Designing a minibinder against a Nocardia Imm51 family immunity protein

The binder covers an exposed strand edge of the target, an Imm51 family immunity protein from Nocardia, together with the neighboring sheet face and helices. This surface mixes hydrophobic side chains and available backbone groups with an acidic patch. The binder, a 92-residue minibinder, lays its second strand along that edge, with its first strand facing the helices and its first helix over the sheet. Every structure and binding outcome described here is a computational prediction, not a measurement.

Target sequence: GYDWAGVARSVVHSRLPDVAERIRFDPEAGMFVAYGTDPDALRELGAVLRDAVHDHELLAEFISTGDPEWFD

Starting binder, the initial running best: MSKAKKRYVVLVFDLPARRGEDSEDYKTVVVVFFEVREDESREEAIREVVRKFRRKLERRFGKVASPSEIEEALEELERQMRRALEELEAEQ

The two are predicted to dock like this:
């Protein structure tokens, strides 16, 4: 199965690198929360995550280009 | 009750915490990513996401949000969650 917090970290790293250090993640079983001080970046993260939920090729690209340590 | 595949909800909403200064440091958007389990009813999923998010809000945002702002955020979370669950059911 996918680690969706790891996917979200990959999204931030690839699509939002300039603000990556300002986005915080609070993961737990079955849920994570992302927050920070850049509203536009967080709205973009949410939009990309919705796309990845429905687009398996996009999801696979975020998994494959992410840091393996984010997914375990 | 049918056994559905794992499904996911992405909620994006404003946290209404403010400090009374015109500072973007106190304006935030929160992204909640939540897994709806196969054996979870709609009301169970809502109760679980609200319970988990309340604890996170109180622990991480309690210094920047009042109790009434926390309750307002939870009400918005629940409204968005209900809409998202209705959309998931319509897709089946």
């Amino acid at each position: 199965g996918y680690d969706w917090a790891g996917v979200a970290r990959s999204v931030v790293h690839s699509r939002l690198p300039d603000v990556a250090e300002r986005i915080r993640f609070d993961p737990e079983a079955g849920m994570f929360v992302a927050y920070g001080t850049d509203p536009d970046a967080l709205r973009e993260l949410g939009a990309v995550l919705r796309d990845a939920v429905h687009d398996h090729e996009l999801l696979a690209e975020f998994i494959s280009t992410g840091d393996p340590e984010w997914f375990d | 009750m049918s056994k559905a595949k794992k499904r996911y909800v992405v909620l994006v909403f404003d946290l209404p915490a403010r400090r009374g200064e015109d500072s973007e440091d106190y304006k935030t958007v929160v992204v909640v990513f939540f897994e709806v389990r196969e054996d979870e009813s709609r009301e169970e999923a809502i109760r679980e996401v609200v319970r988990k998010f309340r604890r996170k809000l109180e622990r991480r945002f309690g210094k920047v949000a009042s109790p009434s702002e926390i309750e307002e955020a939870l009400e918005e979370l629940e409204r968005q969650m209900r809409r998202a669950l209705e959309e998931l059911e319509a897709e089946q």

The first trial, V31I/K56R, gives a large predicted loss. The binder's V31 rests against the target's L42 and G46, whereas isoleucine keeps the backbone hydrogen bond to target A34 but shifts to L45. Arginine at binder position 56 retains the salt bridges to target D26 and E28 while losing touch with V33. Both larger side chains may fit poorly, though their effects cannot be separated.

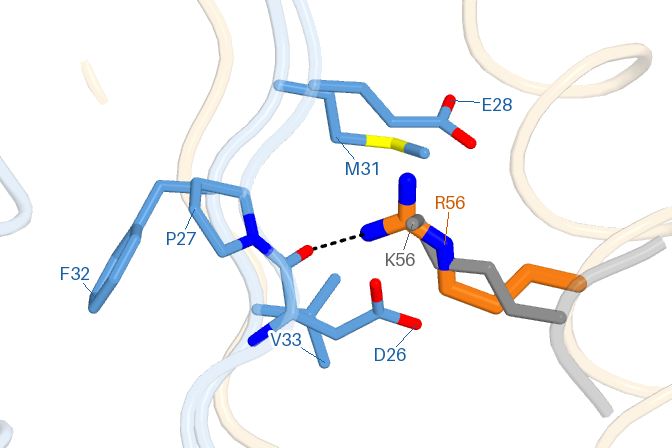
K56R beside target D26, E28, M31 and V33, with the old side chain in gray, the new one in orange and the target's residues in blue. The close-ups each come from a single predicted structure, whose polar contacts are dashed; the text counts only contacts that most of the models share.

With R37K/K56Q, predicted affinity falls. Binder position 37 makes no lasting contact with either side chain. Glutamine at 56 still hydrogen bonds to the backbone of target D26 but cannot form salt bridges, and the binder's K52 also loses its bridge to target E28. Removing positive charge from beside this acidic patch is the likely cost.

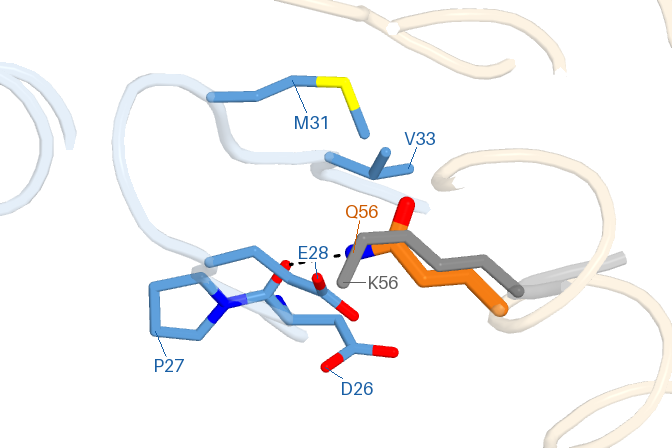
K56Q with target D26, E28, M31 and V33.

F34V/V49G is inferior by the score. The binder's F34 lies against target M31, which valine only grazes, and position 49 remains at the margin of that methionine. The bridge from binder K52 to target E28 disappears too. Glycine may destabilize the binder's helix, but this pair does not isolate it.

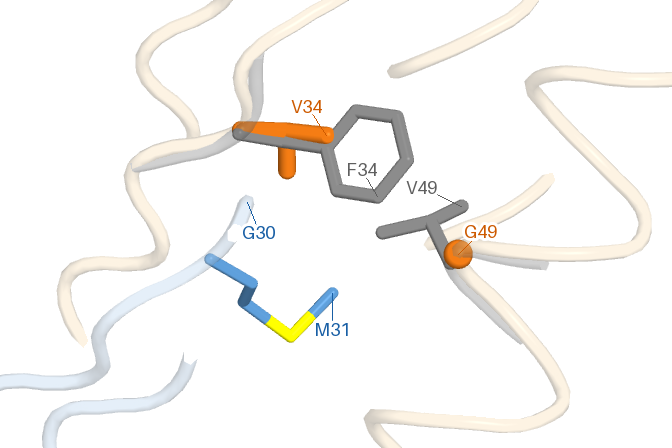
F34V and V49G near target G30 and M31.

Predicted affinity drops sharply for F34D/K52R. Aspartate at 34 gives up target M31 for contact with G30, including a backbone hydrogen bond, while arginine at 52 preserves the bridge to target E28. Farther along the strand, binder V29 leaves target P39 and L42. A negative charge beside the methionine may be unsettling the strand pairing.

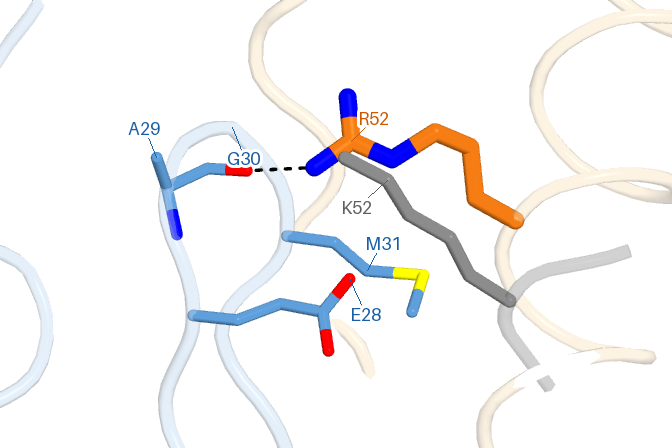
K52R with target E28, A29, G30 and M31.

D14N/F53K is expected to be a much weaker binder, and its placement on the target is too uncertain to read contacts from. In the running best, binder D14 forms a salt bridge with target R43, and F53 covers target M31 and V33. The substitutions remove the charge from the former and put one into the latter's hydrophobic site, and either could contribute.

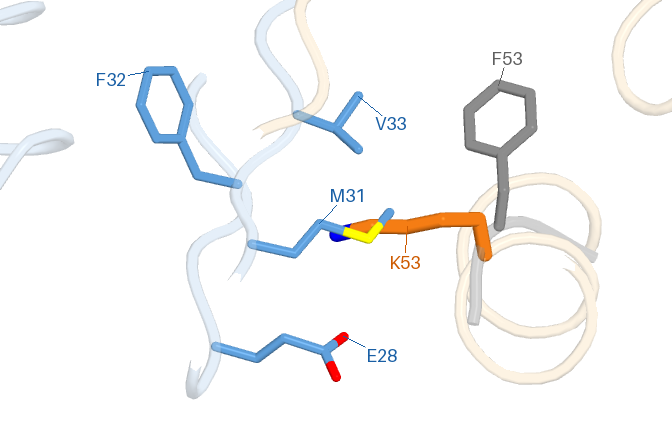
F53K, with the variant laid onto the earlier design's pose, near target E28, M31, F32 and V33.

V12W/E35N brings a large predicted loss. Valine at 12 touches only target R43, while tryptophan spreads onto G46, A47 and R50. However, the backbone hydrogen bonds from binder V10 to target R50 and from binder position 35 to target G30 both vanish. The bulky ring may wedge the partners apart, so extra contact need not mean a better fit.

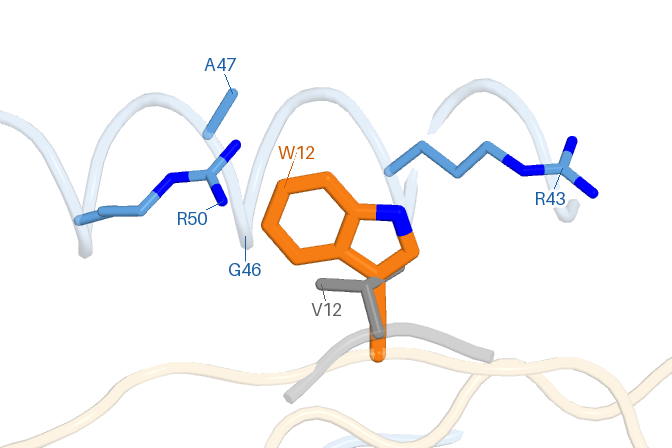
V12W against target R43, G46, A47 and R50.

D14N/F53I is predicted to diminish binding. Asparagine at 14 loses the bridge to target R43, and isoleucine at 53 reaches target M31 but no longer V33. The loss is milder than with D14N/F53K, which shares the asparagine, suggesting that position 53 tolerates a smaller hydrophobic side chain better than a charged one.

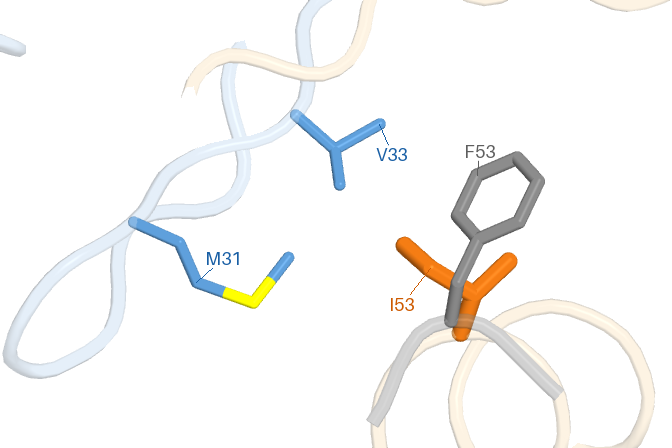
F53I with target M31 and V33.

T28E/F34V is superior by the score and becomes the running best. Binder T28 hydrogen bonds to the backbone of target G36, whereas glutamate lies against T37. Valine at 34 again only grazes target G30 and M31, but binder V30 now meets target Y35, and binder V32 moves from target M31 to V33. The strand appears to settle differently, although neither substitution can take sole credit. F34V is evidently acceptable here, which casts more suspicion on V49G in the earlier pair.

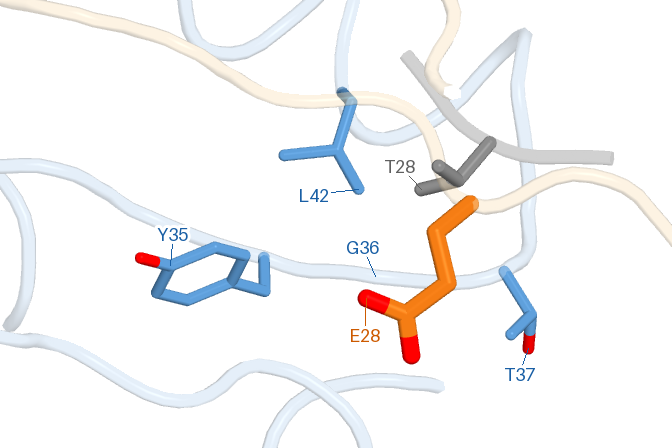
T28E near target Y35, G36, T37 and L42.

On this new background, F33I/V34N gives a predicted loss. The binder's F33 occupies a hydrophobic pocket formed by target W4, F32, L49 and V53. Isoleucine keeps the backbone hydrogen bond to target F32 but falls short of V53, while asparagine at 34 stays as peripheral as valine. An underfilled pocket is a plausible cause.

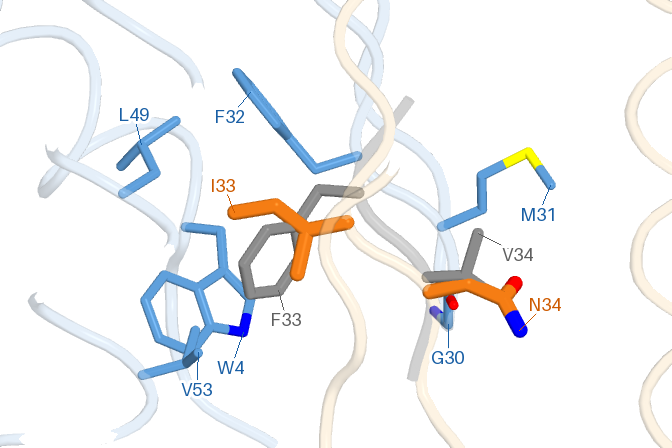
F33I and V34N with target W4, G30, M31, F32, L49 and V53.

V29I/F53H is far inferior by the score. Isoleucine at 29 keeps valine's contacts with target P39 and L42 and its backbone hydrogen bond to G36, and histidine at 53 still touches target V33. Binder R55 loses a salt bridge to target E28, but the contacts hardly explain so large a change. A more polar ring at 53 or crowding at 29 could be responsible.

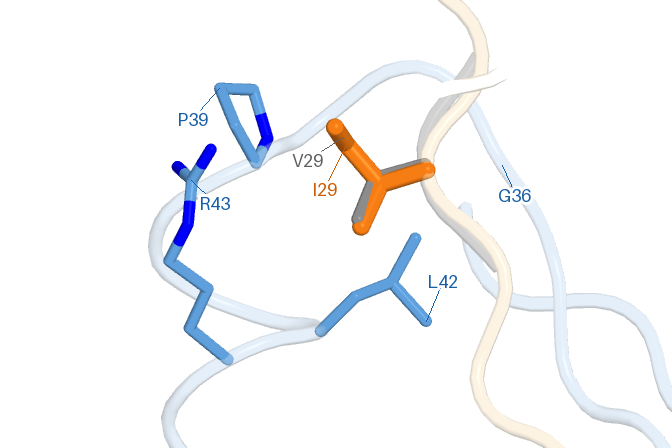
V29I with target G36, P39, L42 and R43.

For F33W/E35Y, predicted affinity falls steeply. Tryptophan at 33 stays with target W4 and F32 and picks up M31, but abandons L49 and V53. Tyrosine at 35 keeps glutamate's contacts with target G30. The larger ring at 33 probably cannot sit in the pocket as phenylalanine does, though the tyrosine may share the blame.

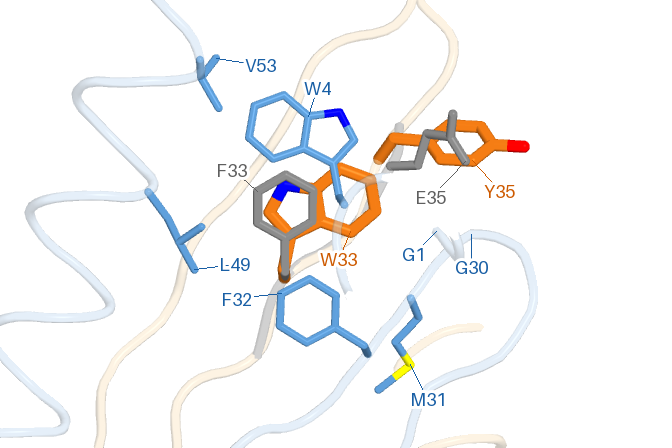
F33W and E35Y with target W4, G30, M31, F32, L49 and V53.

V10R/E35N is predicted to diminish binding greatly. The binder's V10 nestles against target G46, L49 and R50, with a backbone hydrogen bond to R50, and arginine keeps only the G46 contact. Asparagine at 35 retains the bond to target G30 this time. A long, positive side chain seems ill suited to a close-fitting site beside the target's own arginine.

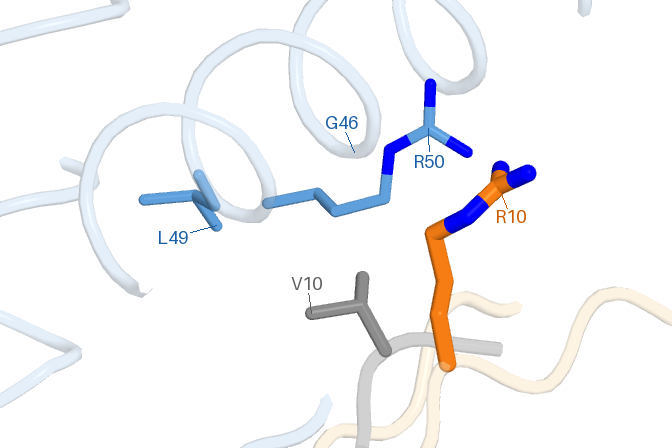
V10R beside target G46, L49 and R50.

L11M/Y26I leaves predicted affinity essentially unchanged, so the running best stands. Binder position 11 only brushes target R50 with either side chain, and isoleucine at 26 loses tyrosine's contact with target T37. Both positions appear peripheral.

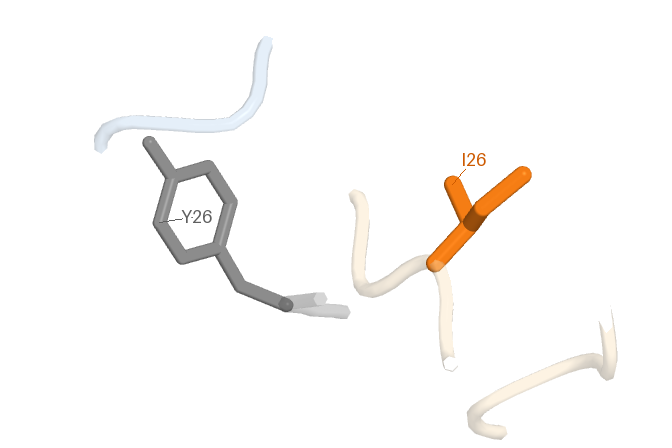
Y26I, with the old binder laid onto the new pose and no target residue close enough to be drawn.

M1N/V29T is predicted to boost binding and becomes the running best. Binder position 1 has no lasting target contact before or after. Threonine at 29, similar in shape to valine, keeps the backbone hydrogen bond to target G36 and the contacts with P39 and L42. Binder E28 now meets target G36, and binder F53 regains target M31. These small shifts may help, but do not establish which substitution matters.

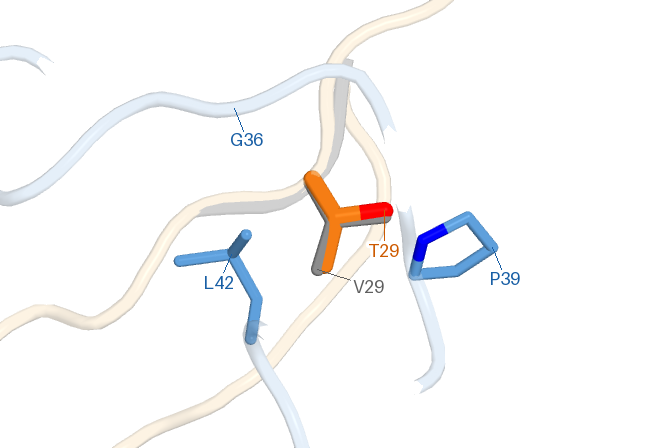
V29T with target G36, P39 and L42.

V10P/K63R is about level by the score and is not carried forward. Proline at 10 keeps the contact and backbone hydrogen bond with target R50 while releasing G46 and L49, and binder position 63 remains off the interface. Compared with V10R, this suggests that a compact residue preserving the R50 bond is enough.

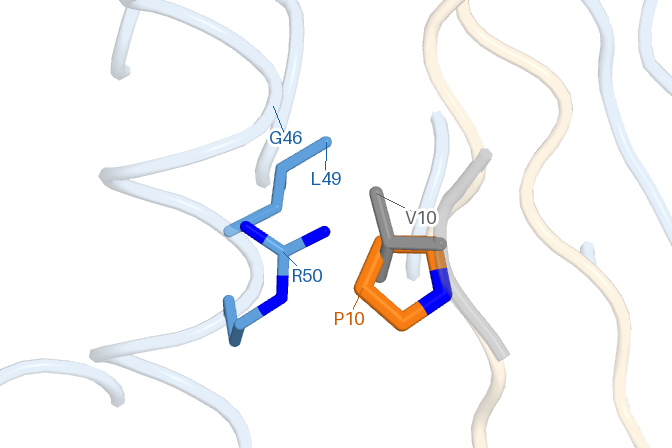
V10P with target G46, L49 and R50.

Y26L/K56R is expected to be a weaker binder. Leucine at 26 loses a marginal contact with target T37. Arginine at 56 keeps all of lysine's partners and adds a hydrogen bond to the backbone of target M31, although binder K52 no longer rests against target E28. The contacts offer no clear explanation.

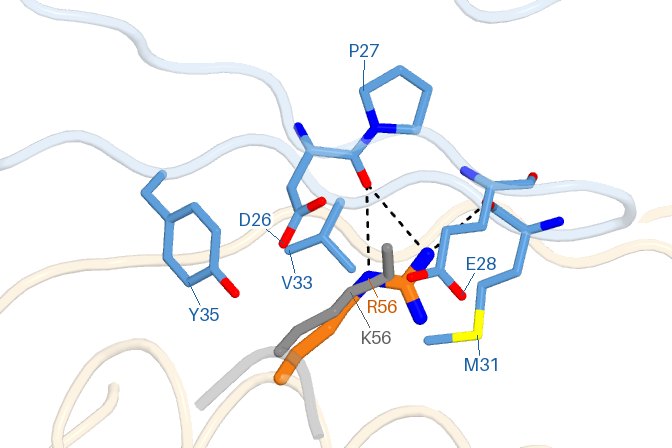
K56R with target D26, E28, M31, V33 and Y35.

Predicted affinity also falls with V10P/K56R. Proline again holds only target R50, while arginine keeps its salt bridges but loses the hydrogen bond to the backbone of target D26. Because V10P was tolerated alongside K63R, and every pair containing K56R has scored lower, arginine is the likelier cause. The site seems to care about shape as well as charge.

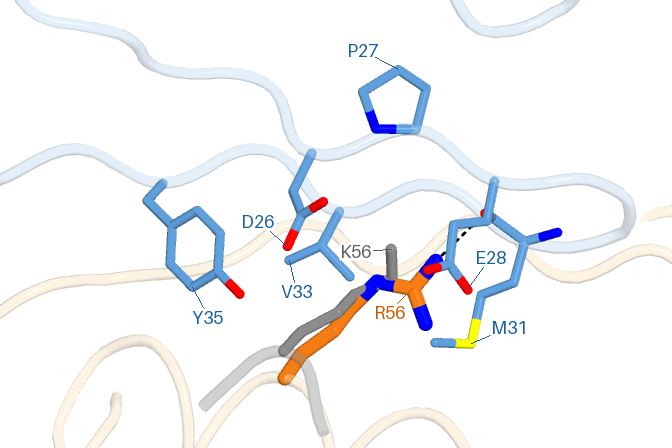
K56R among target D26, P27, E28, M31 and V33.

V10P/F33L yields a predicted loss. Leucine at 33 keeps target W4 and F32 but misses L49 and V53, and proline at 10 now lacks the hydrogen bond to target R50. Neither position covers target L49 any longer. As with isoleucine and tryptophan, replacing phenylalanine appears to leave part of the pocket unfilled.

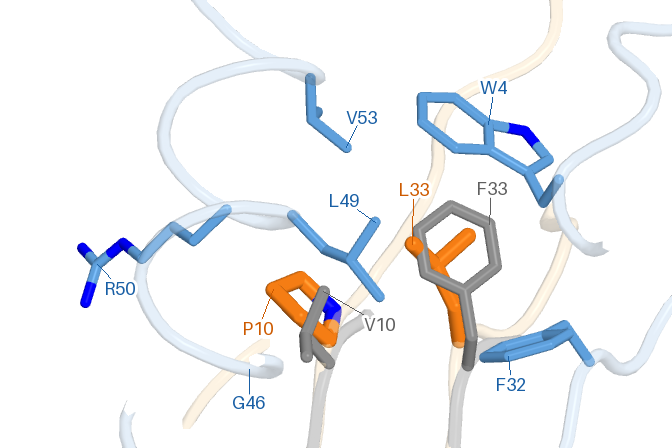
F33L and V10P with target W4, F32, G46, L49, R50 and V53.

The best design overall carries M1N/T28E/V29T/F34V. It has a confidently modelled interface and is far superior to the starting binder by the score.

Final binder: NSKAKKRYVVLVFDLPARRGEDSEDYKETVVVFVEVREDESREEAIREVVRKFRRKLERRFGKVASPSEIEEALEELERQMRRALEELEAEQ

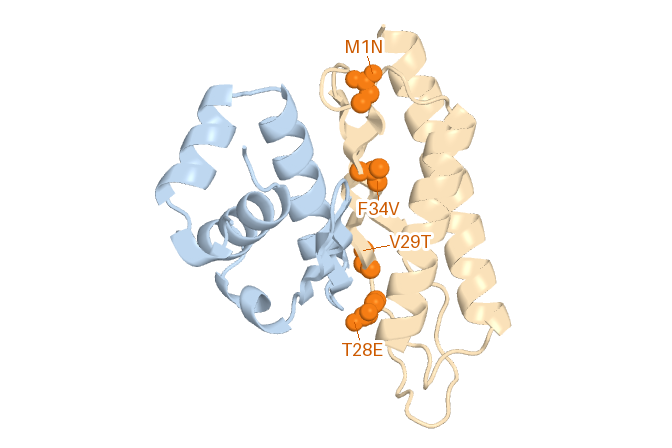
The whole final complex, with the target in pale blue, the binder in pale orange and the side chains that differ from the start as orange spheres.

Since substitutions were tested in pairs, preferences at single positions remain inferences. The predictions favor an intact strand pairing, with binder positions 29, 31, 33 and 35 hydrogen bonding through their backbones to target G36, A34, F32 and G30. Along this strand they favor compact, branched side chains at 29 and 31, threonine and valine respectively, and phenylalanine at 33 to fill the pocket of target W4, F32, L49 and V53. Glutamate at binder position 28 and valine at 34 do well together, and small hydrophobic residues at 10 and 12 suit the target's helix.

On the binder's helix, the predictions favor phenylalanine at 53 over target M31 and V33, and lysine at 56 facing target D26 and E28, supported by binder K52, R55 and R59. They argue against bulk at binder positions 10, 12 and 31, other hydrophobic shapes at 33, aspartate at 34, polar or charged residues at 53, glutamine or arginine at 56, and probably glycine at 49.